Researcher: The target is a Fur family ferric uptake transcriptional regulator from Enteractinococcus: MSQTGHIINWPSRIRATGLRSTRQRVATLESLAGRPHATADELLNQVRHALPAITIQSIYTVVQSLVDVGLVRKLEFGPTAARFEIQHFDNHHHVHCRLCGRIEDVACQHGSAPCMTPVETHGMVIDTADVVYHGTCTDCLDALDAPDGDTHVSV

The starting design is a minibinder: SELERRLRELRERLREWLAKIKGPYEPEEEELEVKVMGVELKVRQRPPSYPVPPDMVELEVELRYRGETKRYIIESAKEDIPEIIAKLVKELLQ

The predicted pose of the binder on its target:
């Protein structure tokens, strides 16, 4: 991880999108900055440290407003609950564990958007490509190989 | 106190320097170097990583104190920068 700290003035950044800078929006963005790839339930738990009375309904409303203006990305990679992250405009992509839902960031191999250009554009101008690599994380692989007498079939 | 006086002076120096930055990035100008009670502060602009509103900047800040170096990237409205940096300097001195 970088040895350089990153300080974002969230009220300033929220106002730049045209939204009012509310305590709920600031707390949500601060929570995501500290714990990327959170679900709404995880956000609720984290934001309640600063705002004990916040409801899950408010979390959904706040997160959606931040997604709508492009401050937050919604990540839906399968049947597991959606996860959220700060929009950094850094053209990163994701790896996803099919078994536990873990997500990690990976850099674009090309370095610039779009990372891949489709053979057929269907008449569209392509400005970005989002890549998700689906697999199985090491922890889940280790759990499948547990020493309960059968390394390929366990509960 | 002497610390608070020096921090007020730092805030004013920063406001003056920031007022010279007319767009989001002017690459040939802008390293500010200031010492405050043994903290060596260097501030420079970064090329913006995305289209930013005209009142916001992205800065690289380096603080050296007693042989340690701390670096920050700060993204903020210009008007809030002096207090943000003054707090970093104060924290380092305490």
């Amino acid at each position: 991880m970088s040895q350089t700290g990153h300080i974002i003035n969230w009220p300033s950044r929220i106002r730049a999108t045209g939204l009012r800078s509310t305590r709920q929006r600031v707390a949500t963005l601060e929570s995501l900055a500290g714990r990327p790839h959170a679900t709404a339930d995880e956000l609720l738990n984290q934001v309640r440290h600063a705002l004990p009375a916040i409801t899950i309904q408010s979390i959904y409303t706040v997160v959606q407003s931040l997604v709508d203006v492009g401050l937050v990305r919604k990540l839906e990679f399968g049947p597991t609950a959606a996860r959220f992250e700060i929009q950094h405009f850094d053209n990163h992509h994701h790896v996803h564990c099919r078994l536990c839902g873990r997500i990690e960031d990976v850099a674009c191999q090309h370095g610039s958007a779009p990372c891949m250009t489709p053979v057929e554009t269907h008449g569209m101008v392509i400005d970005t490509a989002d890549v998700v690599y689906h697999g199985t994380c090491t922890d889940c692989l280790d759990a499948l190989d547990a020493p309960d007498g059968d390394t390929h079939v366990s509960v | 106190s002497e610390l608070e006086r020096r921090l007020r002076e730092l805030r004013e120096r920063l406001r003056e320097w920031l007022a010279k930055i007319k767009g989001p990035y002017e690459p040939e100008e802008e390293e500010l170097e200031v010492k405050v009670m043994g903290v060596e502060l260097k501030v420079r602009q970064r090329p913006p990583s995305y289209p930013v509103p005209p009142d916001m900047v992205e800065l690289e800040v380096e603080l050296r104190y007693r042989g340690e170096t701390k670096r920050y990237i700060i993204e903020s409205a210009k008007e809030d920068i002096p207090e943000i940096i003054a707090k970093l300097v104060k924290e380092l001195l305490q």

How does it sit?

Modeller: Its fourth strand pairs with a target strand, with R71, I73 and E75 making backbone hydrogen bonds to target G5, I7 and N9. Binder Y72, I74 and L88 cover target I7, while E75 forms a salt bridge with target R13. Binder M56 lies against the target's helix, and a binder loop reaches target F89. All structures and binding effects here are computed, not measured, and may be mistaken.

Researcher: Say we build in E33P+Y50R+P53M. Gain, loss or no real change?

Modeller: No real change is predicted, so the start remains the running best. Position 50 trades target F89 for R13, where like charges may offset the packing. M53 meets target A16 as proline did, and position 33 makes no steady contact.

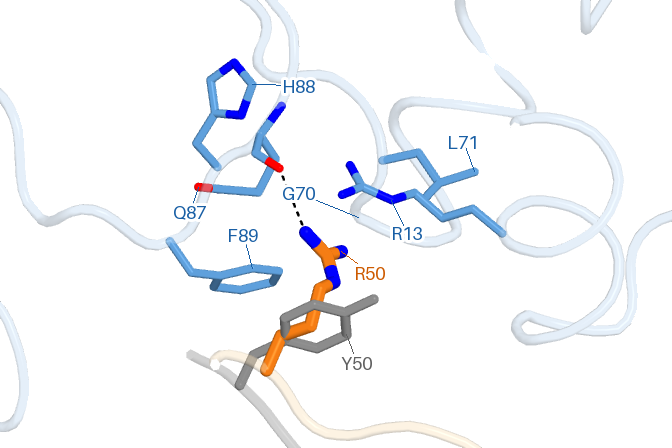
Y50R near target R13, H88 and F89, with the old side chain gray, the new one orange and target residues blue. Here and below, any dashes link polar atoms that lie close in one sampled model; the description keeps to bonds found in a majority of the models.

Researcher: Would M56F+E75P+D80E strengthen the grip?

Modeller: No, the predicted grip is far weaker, with no reliable pose. Proline lacks a backbone NH and a charge, so it could disrupt both E75's strand pairing and its salt bridge.

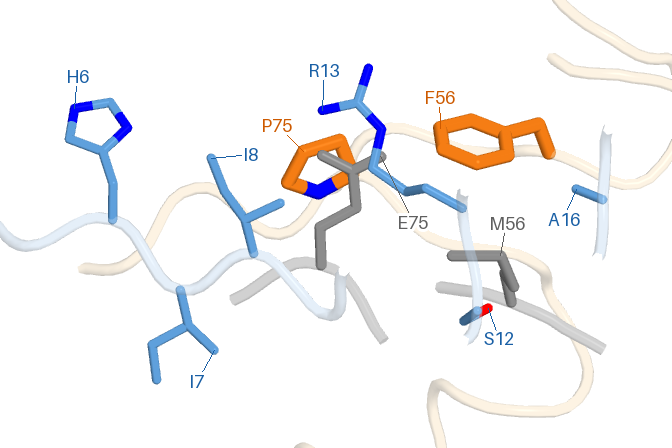
E75P and M56F near target I7, S12 and R13.

Researcher: Does S49Q+Y50H+D80K make the association less stable?

Modeller: Yes, in the prediction, and the binder's placement becomes uncertain. Y50 rested on target F89, and D80 hydrogen-bonded to target N9 and S12. Lysine cannot accept hydrogen bonds as aspartate does, which may contribute.

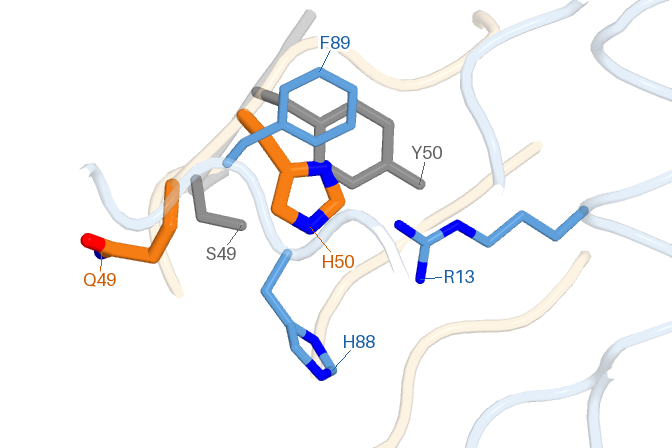
Y50H and S49Q, overlaid on the earlier pose, near target H88 and F89.

Researcher: Is binding preserved, improved or reduced after S49F+M56I?

Modeller: Reduced, as modelled. F49 only grazes the target. I56 keeps target S12 but swaps R13 for A16, and binder E75 loses target I8. A β-branched residue may fit this helix face poorly.

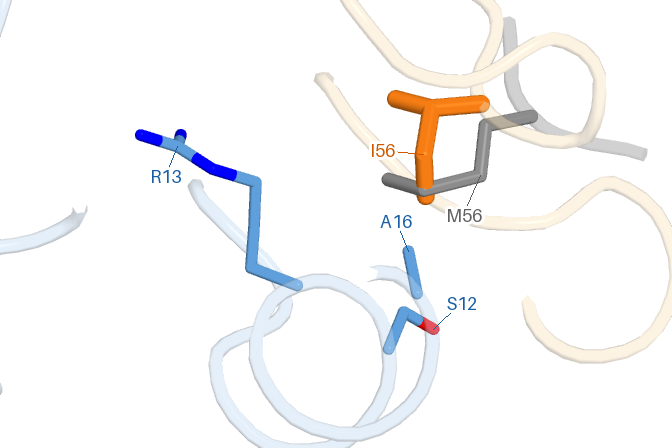
M56I beside target S12, R13 and A16.

Researcher: Gain or loss with Y72R+I84V+L88T?

Modeller: A large predicted loss, without a dependable pose. Y72 and L88 both covered target I7, and polar replacements probably suit that hydrophobic side chain less well.

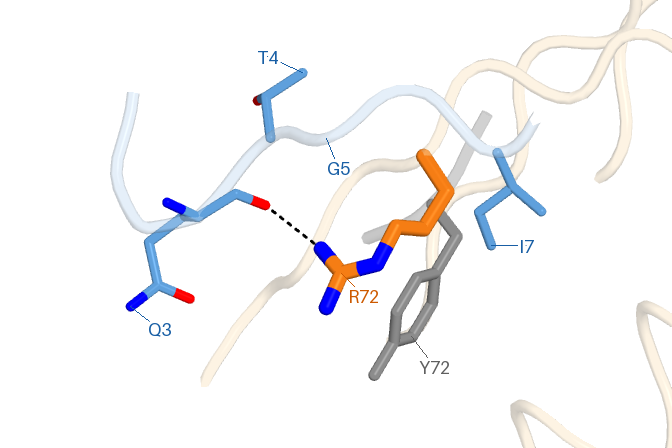
Y72R near target G5 and I7.

Researcher: Would Y50R+D55G+I81M tighten the hold?

Modeller: Yes, predicted binding strengthens, making this the running best. R50 now lies against target H88, binder P51 takes over target F89, and binder I84 settles against target N9. Neither G55 nor M81 makes steady contact, but Y50R brought no gain earlier, so they may help indirectly.

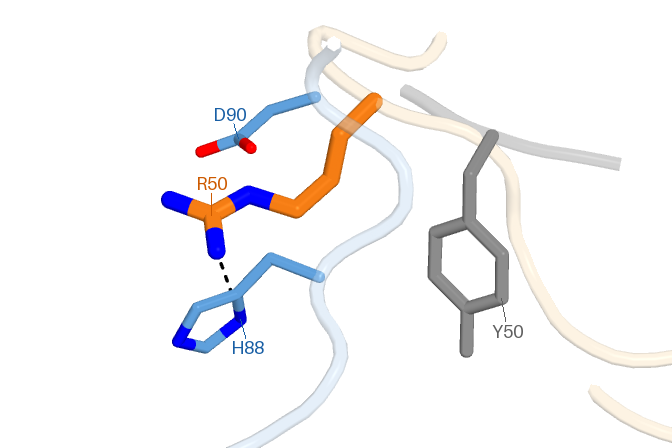
Y50R near target H88 and D90, with the old binder overlaid on the new pose.

Researcher: Does R50H+R71Y+D80Q destabilize that complex?

Modeller: Yes, sharply in the prediction, leaving no trustworthy pose. In the running best, R50 meets target H88, R71 hydrogen-bonds to target S2, and D80 forms a salt bridge with target R15. Neutral glutamine cannot supply that bridge, one possible cause.

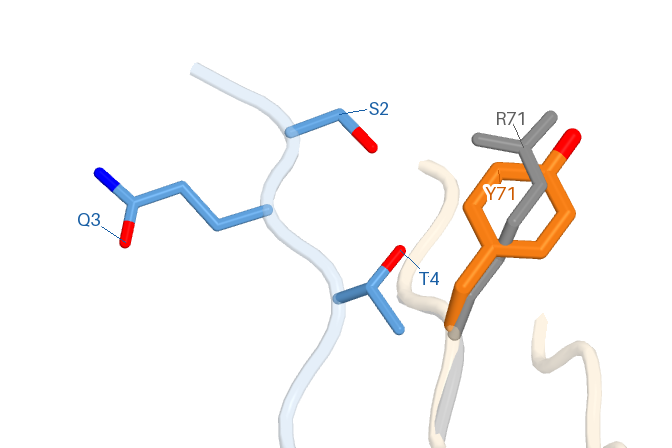
R71Y, overlaid on the earlier pose, near target S2, Q3 and T4.

Researcher: How does binding fare with R71A+E75D+A77V?

Modeller: Predicted binding is greatly reduced, and the pose is unresolved. Alanine removes most of the side chain lying on target T4, aspartate shortens the reach toward target R13, and valine might crowd target S12. Their effects cannot be separated.

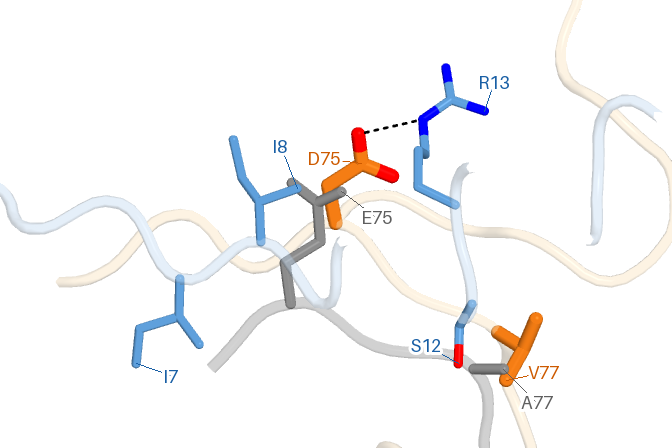
E75D and A77V near target I8, S12 and R13.

Researcher: Suppose we introduce P51I+M56Y. Gain, loss or neither?

Modeller: A large loss is predicted, with no convincing placement. P51 sat on target F89 and may have held the loop in shape. Tyrosine also brings a ring and a hydroxyl to where M56 met target S12 and R13.

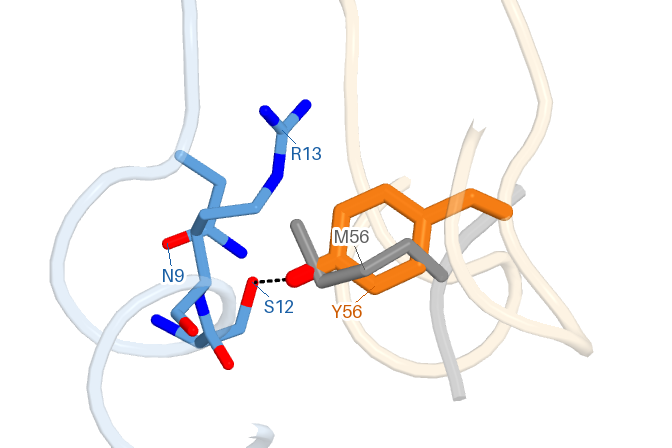
M56Y near target N9, S12 and R13.

Researcher: Would Q45D+P53M+I84V strengthen the grip?

Modeller: Yes, by prediction, and it becomes the running best. P53 only brushed target R13, whereas the longer M53 reaches target A16 and T17. Binder A77 gains a backbone hydrogen bond to target S12, although V84 and D80 loosen their hold on target N9. D45 has no steady contact. Methionine plausibly helps, but it gave no gain in the first design, so context seems to matter.

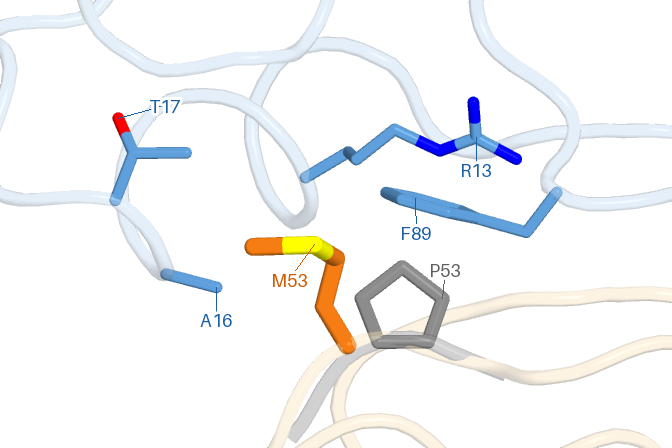
P53M near target R13, A16, T17 and F89.

Researcher: Is the association less stable with I74W+E75W+S76N?

Modeller: Yes, far less stable as computed, and no pose is credible. Bulky tryptophans may crowd the paired strands around target I7. The salt bridge to target R13 is removed, and S76's hydrogen bond to target N9 is at risk.

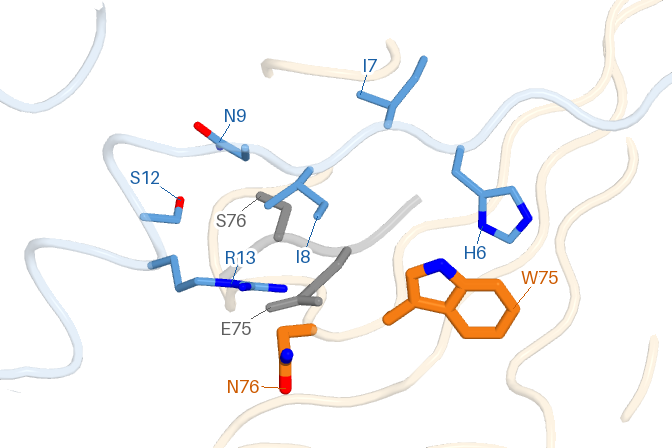
E75W and S76N, overlaid on the earlier pose, near target I7, N9 and R13.

Researcher: Does I73V+E75K+S76T preserve, improve or reduce binding?

Modeller: It greatly reduces predicted binding, with placement uncertain. Lysine puts a positive charge where glutamate paired with target R13, so repulsion is a likely factor. The milder swaps alter side chains that met target T4, H6 and N9.

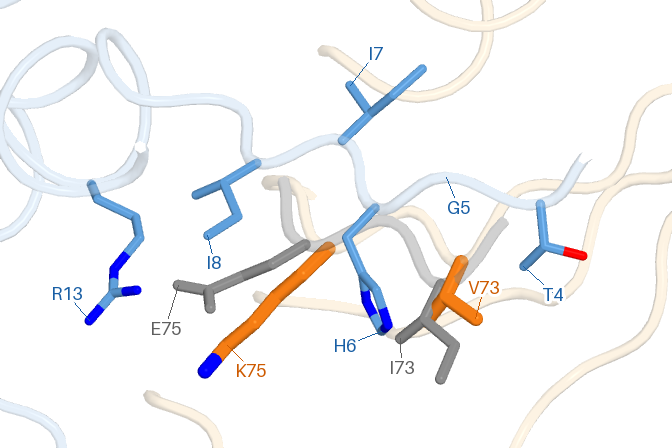
E75K and I73V near target T4, H6 and R13.

Researcher: What about R50P+Y72T+D80N: gain or loss?

Modeller: A large modelled loss, without a reliable pose. It removes the arginine hydrogen-bonded to target H88, the ring over target G5 and I7, and the charge facing target R15. Any of these could matter.

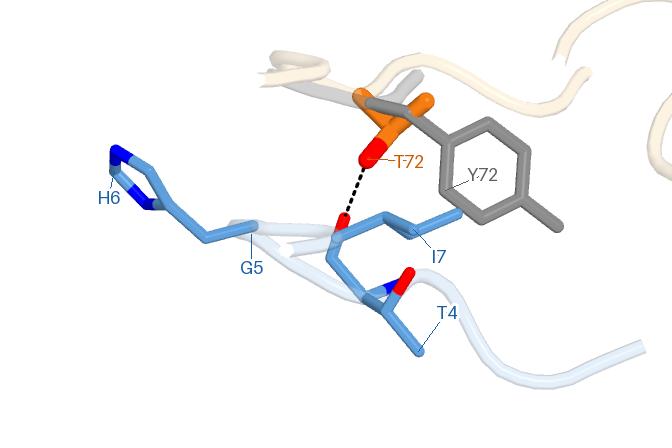
Y72T near target G5 and I7.

Researcher: Would R50E+E75D+L88K give a firmer hold?

Modeller: No, the predicted hold weakens. E50 scarcely reaches target H88, losing arginine's hydrogen bond. D75 keeps the strand pairing and the bridge to target R13, and K88 still lies on target I7. The lost loop contact may contribute, as may a charge beside that isoleucine.

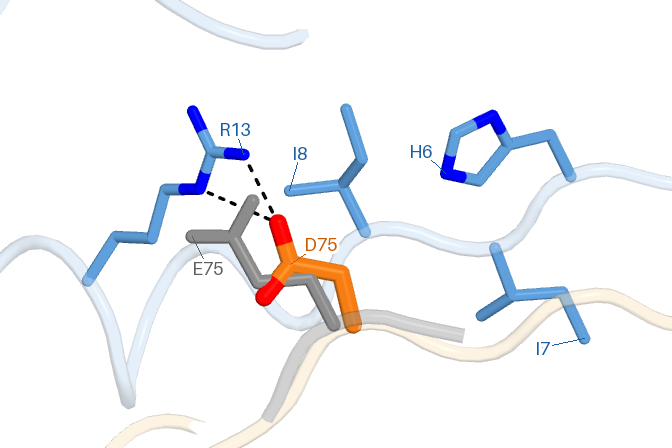
E75D beside target I7, I8 and R13.

Researcher: Does R71E+M81I make the complex less stable?

Modeller: Yes, according to the prediction. E71 keeps its pairing with target G5 and adds a hydrogen bond to target T4, while I81 has no steady contact. Farther away, binder R50 and P51 stop packing against target H88 and F89, a shift the local contacts don't explain.

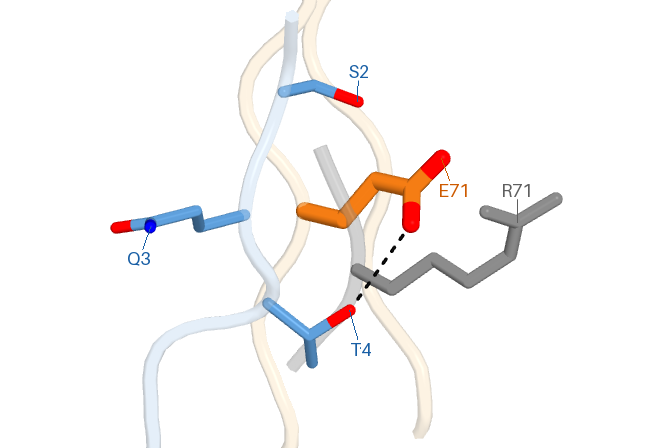
R71E near target S2, Q3 and T4.

Researcher: Is binding preserved, improved or reduced following P51Y+M53G?

Modeller: Greatly reduced, as modelled. P51 met target F89, and M53 met target A16 and T17, but neither replacement makes steady contact. Glycine has no side chain to offer, and losing proline may loosen the loop.

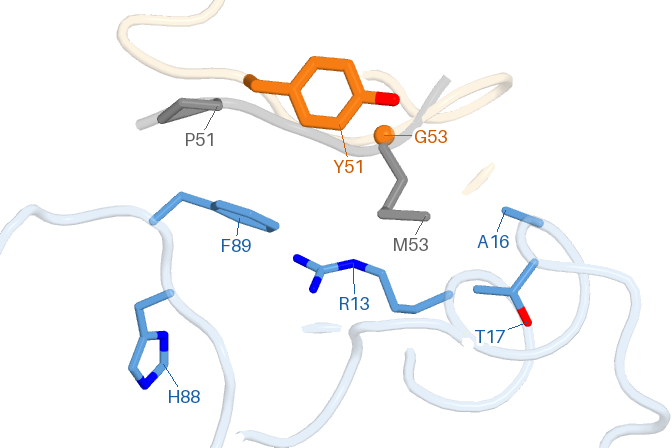
P51Y and M53G near target A16, T17 and F89.

Researcher: Say we make L41V+M56F. Gain, loss or no real change?

Modeller: A predicted gain, and the new running best. F56 covers target S12, R13 and A16, as methionine did, while binder M53 picks up target R13 and F89. The ring may fill this space better, though V41, with no steady contact, could act through the fold. The earlier loss with M56F therefore probably came from its companion mutations.

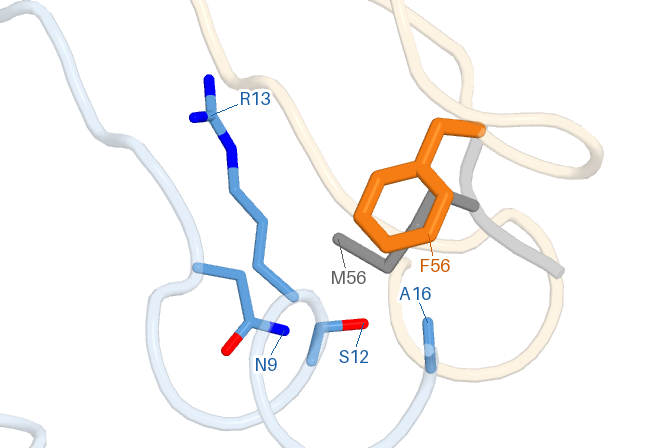
M56F against target S12, R13 and A16.

Researcher: Would R71T+I74F strengthen the grip?

Modeller: No, the predicted grip weakens. T71 gains a backbone hydrogen bond to target Q3 but leaves target T4. F74 still meets target I7, yet binder Y72, I73 and L88 lose their packing on target G5, T4 and I7, respectively. The larger ring may displace its neighbors.

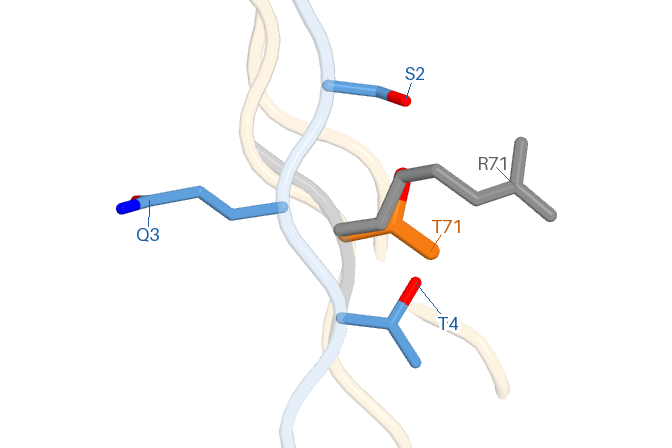
R71T near target S2, Q3 and T4.

Researcher: Which design is best overall?

Modeller: The one carrying L41V+Q45D+Y50R+P53M+D55G+M56F+I81M+I84V, with a confidently modelled interface and far better predicted binding than the start: SELERRLRELRERLREWLAKIKGPYEPEEEELEVKVMGVEVKVRDRPPSRPVMPGFVELEVELRYRGETKRYIIESAKEDMPEVIAKLVKELLQ

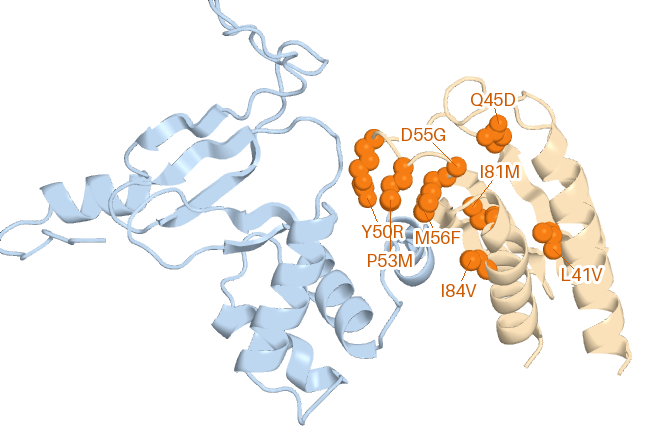
The final complex, with the target pale blue, the binder pale orange and side chains that differ from the start as orange spheres.

Researcher: What does this target want from a binder?

Modeller: The predictions favor an intact strand at binder positions 71 to 75, paired with target G5, I7 and N9. They favor R71 on target T4, hydrophobic Y72, I74 and L88 around target I7, and small S76 and A77 beside target N9 and S12. Acids at binder 75 and 80 complement target R13 and R15.

Binder M53 and F56 give nonpolar cover to the target's helix, while R50 and P51 hold target H88 and F89. The predictions argue against proline or extra bulk in the pairing strand, losing either acid, polar residues around target I7, and stripping the loop of its contacts. Since mutations always come in groups here, each individual preference remains an inference.